# Substitutions in a minibinder against phosphoglycolate phosphatase

The target, phosphoglycolate phosphatase from Ignavibacteriota: MIKHIIWDWNGTLFNDVEMSVSVMNSILKERKLPIMTVEYYRSIFTFPVVDYYKKLNLNFKEEPFEIVGKIFIDRYEERKGESSLHKNVNSLLNELKENSIQQSILSAYSQVTLEKILVYHNIHSYFSNVVGLSHIYADSKIENGKKLISKLDHNKDEILFIGDTVHDFEVAEELGIKSILFAKGHQSEETLRRTGVPVINEITEMKNYLEI

The starting binder, 72 residues long: SDEELKKDMSFDFIMFMRYLHNRAKEIKASGDKEAFKEWKDLVRKLAKGMGQEEWEELLDILDEMEEELNAQ

Computed backbone of the complex, before any changes:
């Protein structure tokens, strides 16, 4: 029986895909390159991110990948207020709470920024643990995940991780916990199904994997 | 694995700085002093905006790494 949900942030609870694509499209337009649809973006987004950038026809001989990446990050952070939670996230988080399912966040987003955005969206109180990155030389998402799990009152087989990328699946595998992937984030359903874990298209479908 | 995950850039400035630091470690390990200097100069150009304290820490670390590399 699942008793604890660990949520990823970007693309999972936080619906930043359209804004992220808009940010990258602004960068592409400035370089007179073809812009992309959200559907196409999901089909090509991958780690390492440089492989995704290569599919956008960016010329790294003239402009280093790192310069374009920094521009993206700056514009993303300026525009993150344009984004909202995915549909039904608020009611879902409350329903899980009412059914005595504990909830945490595990993210590669900065701790300070993560704390602020959770307060802004009025959902911070749903999470018994909020774990982002605290310092450039501190623990990885996997290491933070191990520390988080060690603090929980639940066995690994009682914990479910929900994310939106193949990377999230890989994190869950390293942690030894179950995962499902949400296909309306940064990677396509086709890409996510290659992992072999369940893939959902509406965030509320995660309830099908619970006994509530 | 964990090491591969640390090399990936993300949407966040902390992960971006970790990527820049990891690349600096690779260049230092190669022994290429000119490539390291070029990398440090690139990072200095990028070190603006959000995370100013973290940028200053990273640049201090890169300076120290360069001194160690040049002393070999």
């Amino acid at each position: 029986m699942i008793k604890h949900i660990i949520w990823d942030w970007n693309g999972t609870l936080f619906n930043d895909v359209e804004m992220s694509v808009s940010v990258m499209n602004s960068i592409l337009k400035e370089r007179k390159l073809p812009i992309m649809t959200v559907e196409y973006y999901r089909s090509i987004f991958t780690f390492p991110v440089v492989d995704y950038y290569k599919k956008l026809n960016l010329n790294f001989k003239e402009e280093p990948f790192e310069i374009v990446g920094k521009i993206f990050i700056d514009r993303y952070e300026e525009r993150k207020g344009e984004s909202s939670l995915h549909k039904n996230v608020n009611s879902l988080l409350n329903e899980l709470k009412e059914n005595s399912i504990q909830q945490s966040i595990l993210s590669a987003y900065s701790q300070v920024t993560l704390e602020k955005i959770l307060v802004y969206h009025n959902i911070h109180s749903y999470f018994s643990n909020v774990v982002g990155l605290s310092h450039i030389y501190a623990d990885s998402k996997i290491e933070n995940g191990k520390k988080l799990i060690s603090k929980l009152d639940h066995n690994k087989d009682e914990i479910l991780f929900i994310g939106d990328t193949v990377h999230d699946f890989e994190v869950a595998e390293e942690l030894g916990i179950k995962s499902i992937l949400f296909a309306k984030g940064h990677q396509s359903e086709e890409t996510l199904r290659r992992t072999g874990v369940p893939v959902i298209n509406e965030i509320t479908e995660m309830k099908n994997y619970l006994e509530i | 694995s964990d090491e591969e995950l640390k090399k990936d850039m993300s949407f966040d400035f902390i992960m971006f700085m970790r990527y820049l630091h990891n690349r600096a470690k690779e260049i230092k390990a190669s022994g290429d002093k000119e490539a390291f200097k070029e990398w440090k100069d690139l990072v200095r150009k990028l070190a603006k905006g959000m995370g100013q304290e973290e940028w200053e820490e990273l640049l201090d670390i890169l300076d120290e790494m360069e001194e160690e590399l040049n002393a070999q």

At the outset, binder helix 2 lies between a target helix bearing E66, K70 and I73 and target loops bearing Y109, I136 and Y137. Binder helices 3 and 4 add flanking contacts. Every structure here is modelled, and every outcome is predicted rather than measured.

## Round 1: H21Y and W39Y

Are H21Y and W39Y together expected to enhance or reduce affinity?

Prediction: Neither, so the starting design stays. In binder helix 2, Y21 rests on target Y137 as histidine did. In helix 3, Y39 gains a hydrogen bond to target E66 while binder Y19 loses its own, perhaps an even trade.

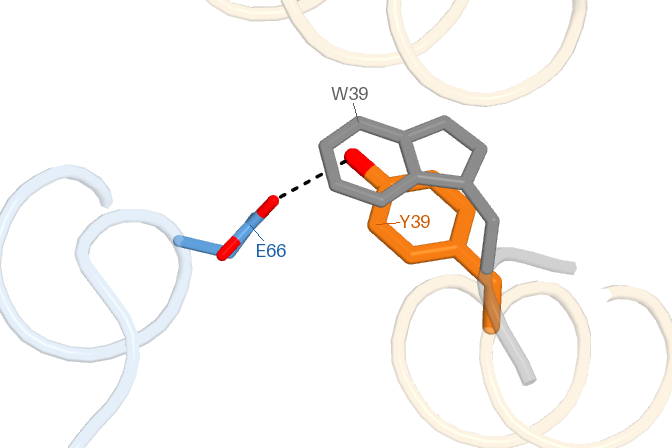
W39Y beside target E66, with the old side chain gray, the new one orange and the target blue. Dashes in these pictures mark polar contacts in a single prediction; the description keeps to bonds found in a majority of the models.

## Round 2: F13Y, Y19I and E57L

How would F13Y, Y19I and E57L change engagement with the target?

Prediction: They weaken it greatly and are dropped. Binder Y13 gains a hydrogen bond to target D74, but I19 gives up tyrosine's packing and hydrogen bond with target E66. In helix 4, L57 trades a bond to target H135 for packing nearby. The losses may outweigh the gains, though no substitution is isolated.

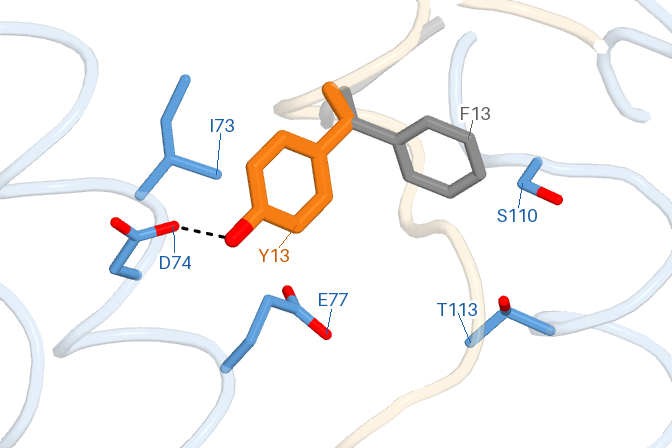
F13Y near target I73, D74 and E77.

## Round 3: D8R and W55D

A colleague thinks the D8R, W55D variant binds more poorly than the best design so far. Do you agree?

Prediction: Yes, far more poorly, and it is discarded. No reliable pose emerges. Binder D8 has no stable contact to lose, whereas W55 lies against target K70, so losing that ring is the likelier cause.

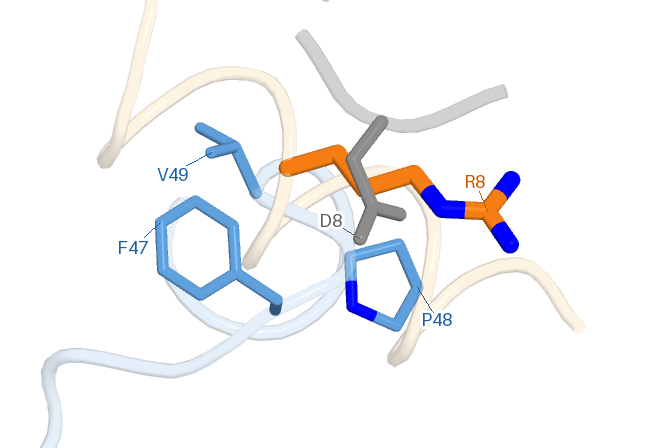
D8R, overlaid on the earlier pose, near target F47, P48 and V49.

## Round 4: L5M, F16T and E54P

If L5M, F16T and E54P were the only differences, would binding stay the same?

Prediction: No, it falls sharply, with no dependable pose, and the starting design remains. Binder F16 covers target E66, K70 and I73, a surface threonine probably cannot span. Binder L5 and E54 make little contact, though proline could also disrupt helix 4.

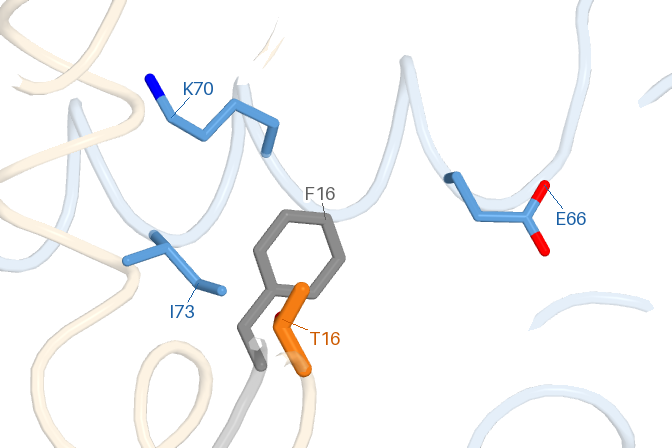
F16T, overlaid on the earlier pose, with target E66, K70 and I73.

## Round 5: D8M and M9P

Should we expect D8M and M9P to raise or lower affinity?

Prediction: They raise it, giving a new best design so far. The pose shifts. In the binder's first loop, M8 now packs against target K116 and I117 and forms a backbone hydrogen bond with target K80. Position 9 leaves target V49 and F65 for a backbone bond to target Y109. Methionine plausibly supplies a greasy anchor while proline stiffens the loop.

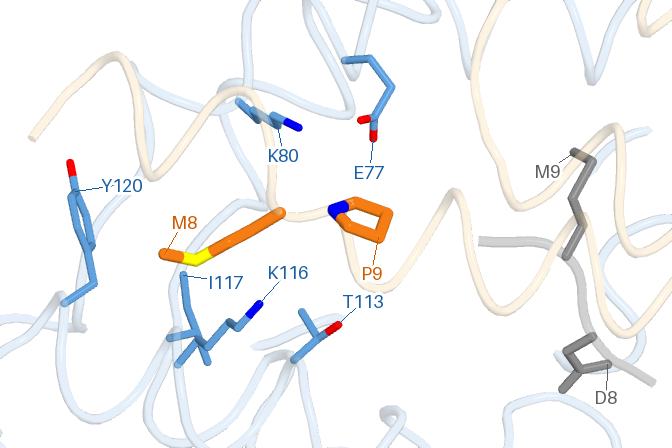
D8M and M9P near target K80, K116 and I117, with the old binder overlaid on the new pose.

## Round 6: W39Y and I61R

What would W39Y and I61R do to engagement?

Prediction: They strengthen it, and both are kept. Binder Y39 again replaces Y19 as hydrogen-bond partner to target E66, while R61 in helix 4 retains contact with target Y137. W39Y brings no predicted gain alongside H21Y in round 1, so arginine or the shifted pose may matter here.

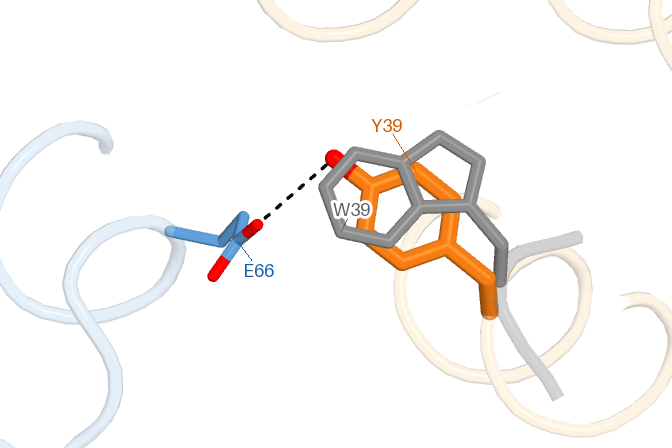
W39Y beside target E66.

## Round 7: F16Y and L46K

Is it true that the F16Y, L46K variant binds less well?

Prediction: Yes, much less well, so neither is kept. Binder Y16 hydrogen-bonds to the backbone of target E66, but side-chain packing on that glutamate is lost at both substituted positions. Binder K46 also brings positive charge beside target K70. Either substitution could be responsible.

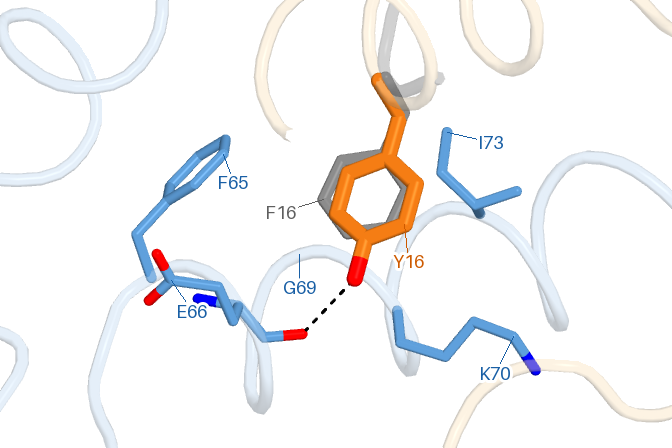
F16Y among target F65, E66, G69, K70 and I73.

## Round 8: M8I and H21Y

With only M8I and H21Y changed, would binding hold steady?

Prediction: Yes, roughly, and the round 6 design stays. Binder I8 loses target T113 and Y120 but keeps target K116 and I117, which may be enough. Binder Y21 again preserves contact with target Y137.

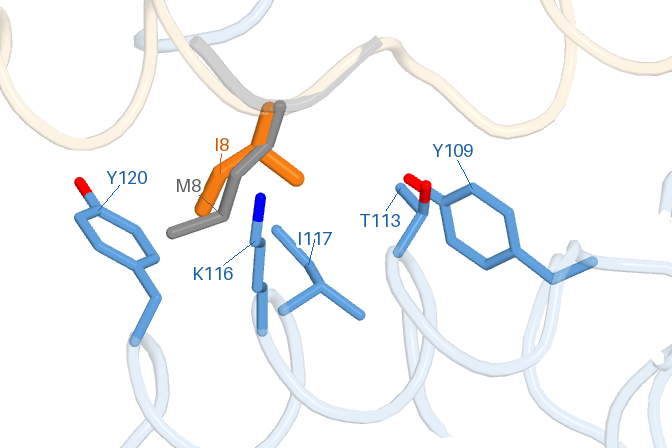
M8I near target T113, K116, I117 and Y120.

## Round 9: K6Q and W55E

Are K6Q and W55E likely to enhance affinity or reduce it?

Prediction: They reduce it severely and are dropped, with the binder's placement uncertain. Binder K6 only grazes target K80, while W55 rests on target K70. As in round 3, an acid seems a poor replacement for a ring against this lysine, although neither round isolates it.

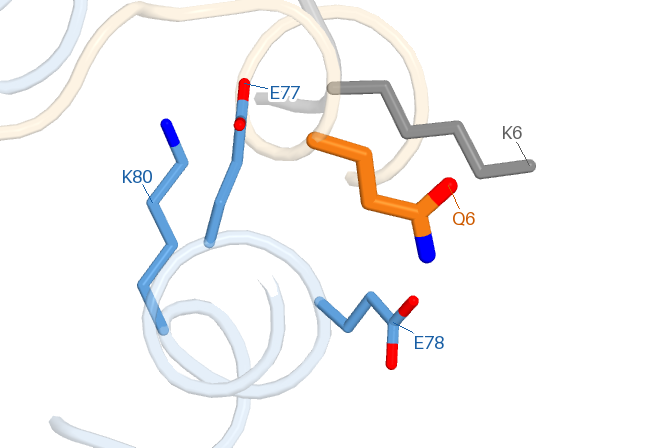
K6Q near target E77, E78 and K80.

## Round 10: F16L and E54V

How would engagement respond to F16L and E54V?

Prediction: It weakens greatly, and both are discarded. Binder L16 keeps target K70 and I73 but no longer reaches target E66 or G69. Binder position 54 hardly meets the target either way, which points toward the missing aromatic ring.

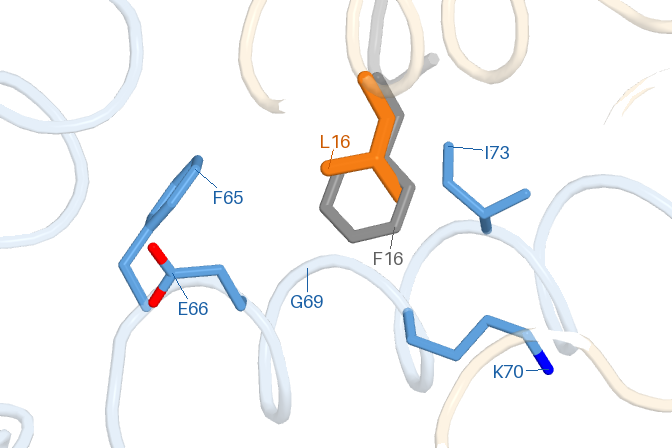
F16L facing target E66, G69, K70 and I73.

## Round 11: D12P, M17L and K48V

A colleague expects poorer binding from D12P, M17L and K48V. Would you?

Prediction: No, binding is stronger, and all three carry forward. In binder helix 2, P12 keeps contact with target Y76 while removing a negative charge near target D16, probably easing repulsion. Binder L17 reaches target I136 as well as Y137, and loop residue V48 gains a backbone hydrogen bond to target K70. Any of these may contribute.

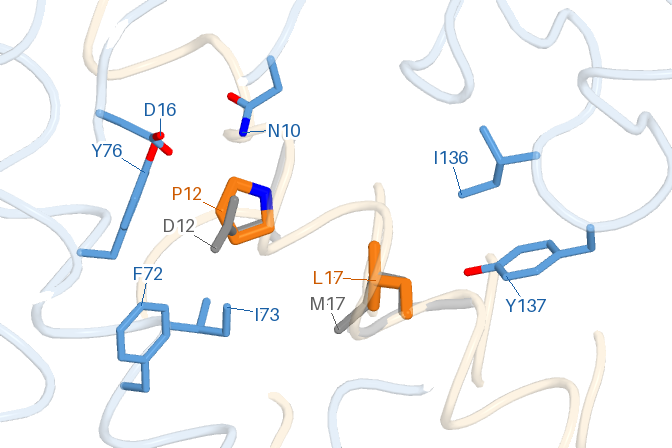
D12P and M17L with target D16, Y76, I136 and Y137.

## Round 12: F13M and F16L

Would binding be unchanged if F13M and F16L were the sole differences?

Prediction: No, it decreases, and neither is kept. Binder M13 preserves contact with target I73 and E77, but L16 loses target F65, E66 and G69. Leucine again seems unable to cover the helix surface that phenylalanine spans.

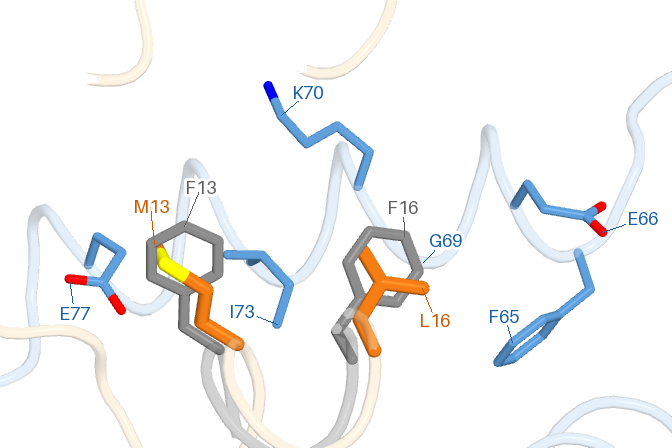
F16L and F13M along target F65, E66, G69, I73 and E77.

## Round 13: D2G and L5Y

Do you expect D2G and L5Y to increase or decrease affinity?

Prediction: Neither, so the round 11 design stays. In binder helix 1, position 2 only brushes target Y120 either way. Binder Y5 adds packing on target G81 and I117 and a hydrogen bond to the target K80 backbone, while binder M8 loses target T113. The contacts do not explain why so little changes.

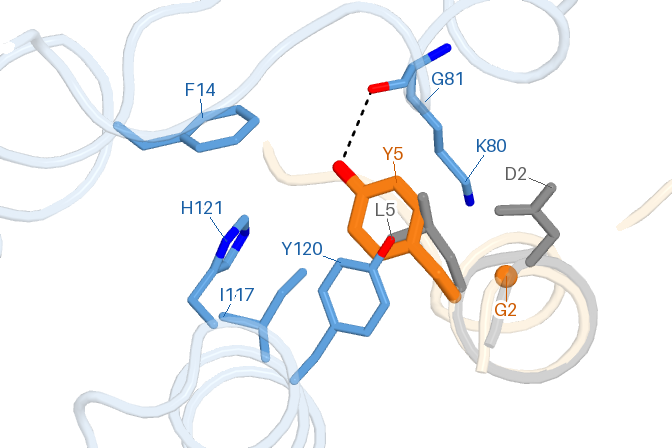
L5Y and D2G near target K80, G81, I117 and Y120.

## Round 14: F11V, L46Q and L58V

How would F11V, L46Q and L58V alter engagement?

Prediction: They weaken it and are set aside. Binder V11 still meets target N10, A108 and Y109, and V58 still meets target Y137, but smaller side chains may fill these sites less well. Binder Q46 trades target E66 for I67, and binder K6 and P9 lose backbone bonds to the target.

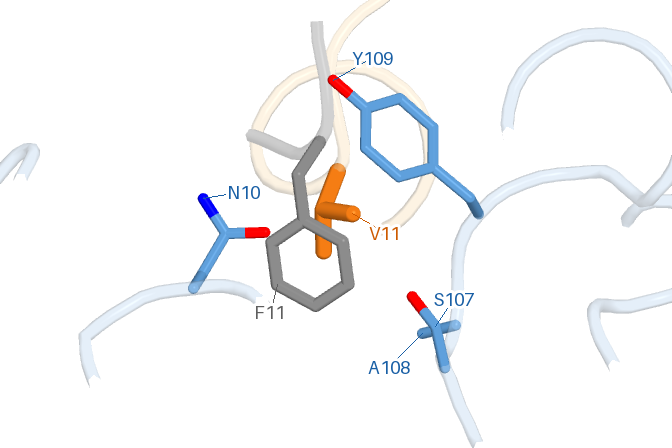
F11V beside target N10, S107, A108 and Y109.

## Round 15: M8V and L20D

Suppose someone claims that M8V and L20D impair binding. Does the claim hold?

Prediction: Yes, binding is far weaker, no trustworthy pose appears, and both are dropped. Binder L20 lies against target E66, so aspartate there would probably be repelled. Valine may also shorten the binder loop's reach toward target K116 and I117.

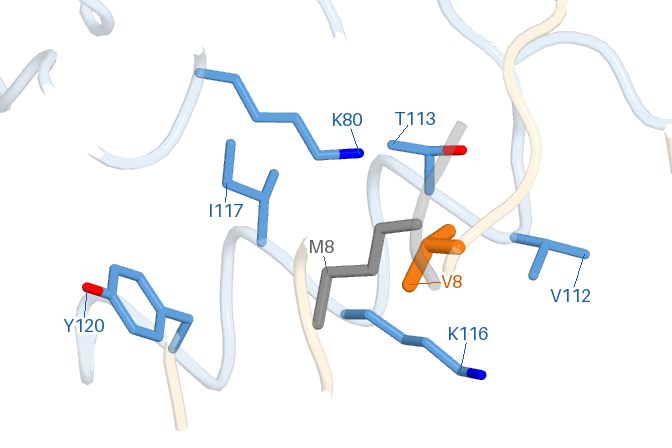
M8V near target T113, K116 and I117.

## Round 16: L5S and P9F

If we change only L5S and P9F, does binding remain the same?

Prediction: No, it declines, and neither is retained. Binder S5 keeps its backbone bond to target K80 but loses the packing there. Binder F9 loses the backbone bond to target Y109 and only skims its neighbors, so its bulk apparently buys little.

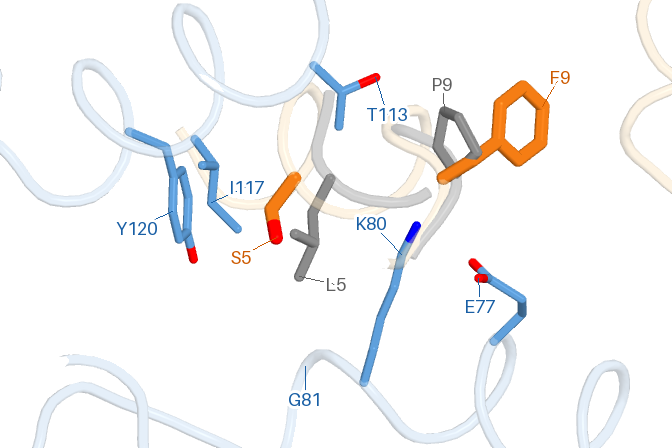
L5S and P9F near target E77, K80, T113 and Y120.

## Round 17: F11L, L17F and R18F

Should F11L, L17F and R18F enhance or reduce affinity?

Prediction: They reduce it greatly and are discarded. Binder L11 preserves its packing, but F17 largely withdraws from target I136 and Y137. Binder F18 cannot make arginine's hydrogen bonds to the backbone of target I136 and D139. A loosened hold on this loop is the likely cause.

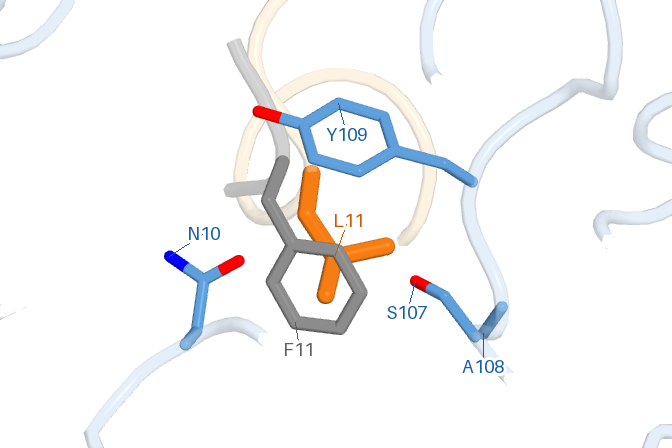
F11L beside target N10, S107, A108 and Y109.

## What this target wants

The best design overall comes from round 11 and is predicted to bind far better than the start. It carries D8M, M9P, D12P, M17L, W39Y, K48V and I61R.

Its sequence: SDEELKKMPSFPFIMFLRYLHNRAKEIKASGDKEAFKEYKDLVRKLAVGMGQEEWEELLDRLDEMEEELNAQ

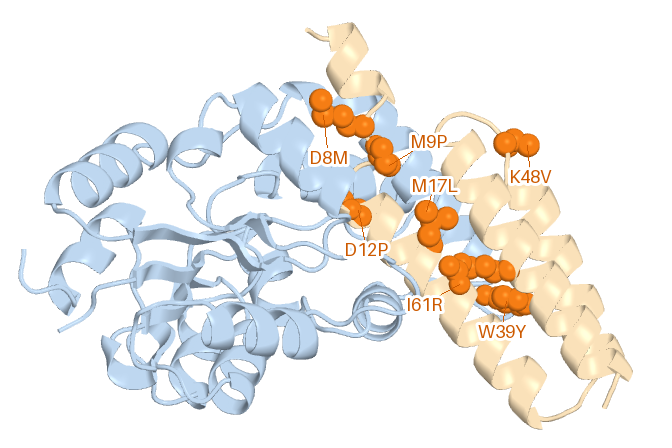
The final complex, with the target pale blue, the binder pale orange and the substituted side chains as orange spheres.

Because every round combines substitutions, preferences at single positions are inferences. Along the target helix from F65 to I73, the predictions favor broad, largely nonpolar binder side chains: phenylalanine at 16, tryptophan at 55 and leucines at 20 and 46. Binder tyrosines at 19 and 39 suit target E66.

Against the target loop around I136 and Y137, they favor binder leucine at 17 and a hydrogen-bonding arginine at 18, with arginine also accepted at 61. Around the binder's first loop, they favor methionine or isoleucine at 8 and prolines at 9 and 12, flanked by leucine or tyrosine at 5 and phenylalanine at 11.

The predictions argue against replacing binder F16, putting an acid in place of binder W55, crowding aromatic rings into binder positions 17 and 18, or setting negative charge beside target D16 or E66.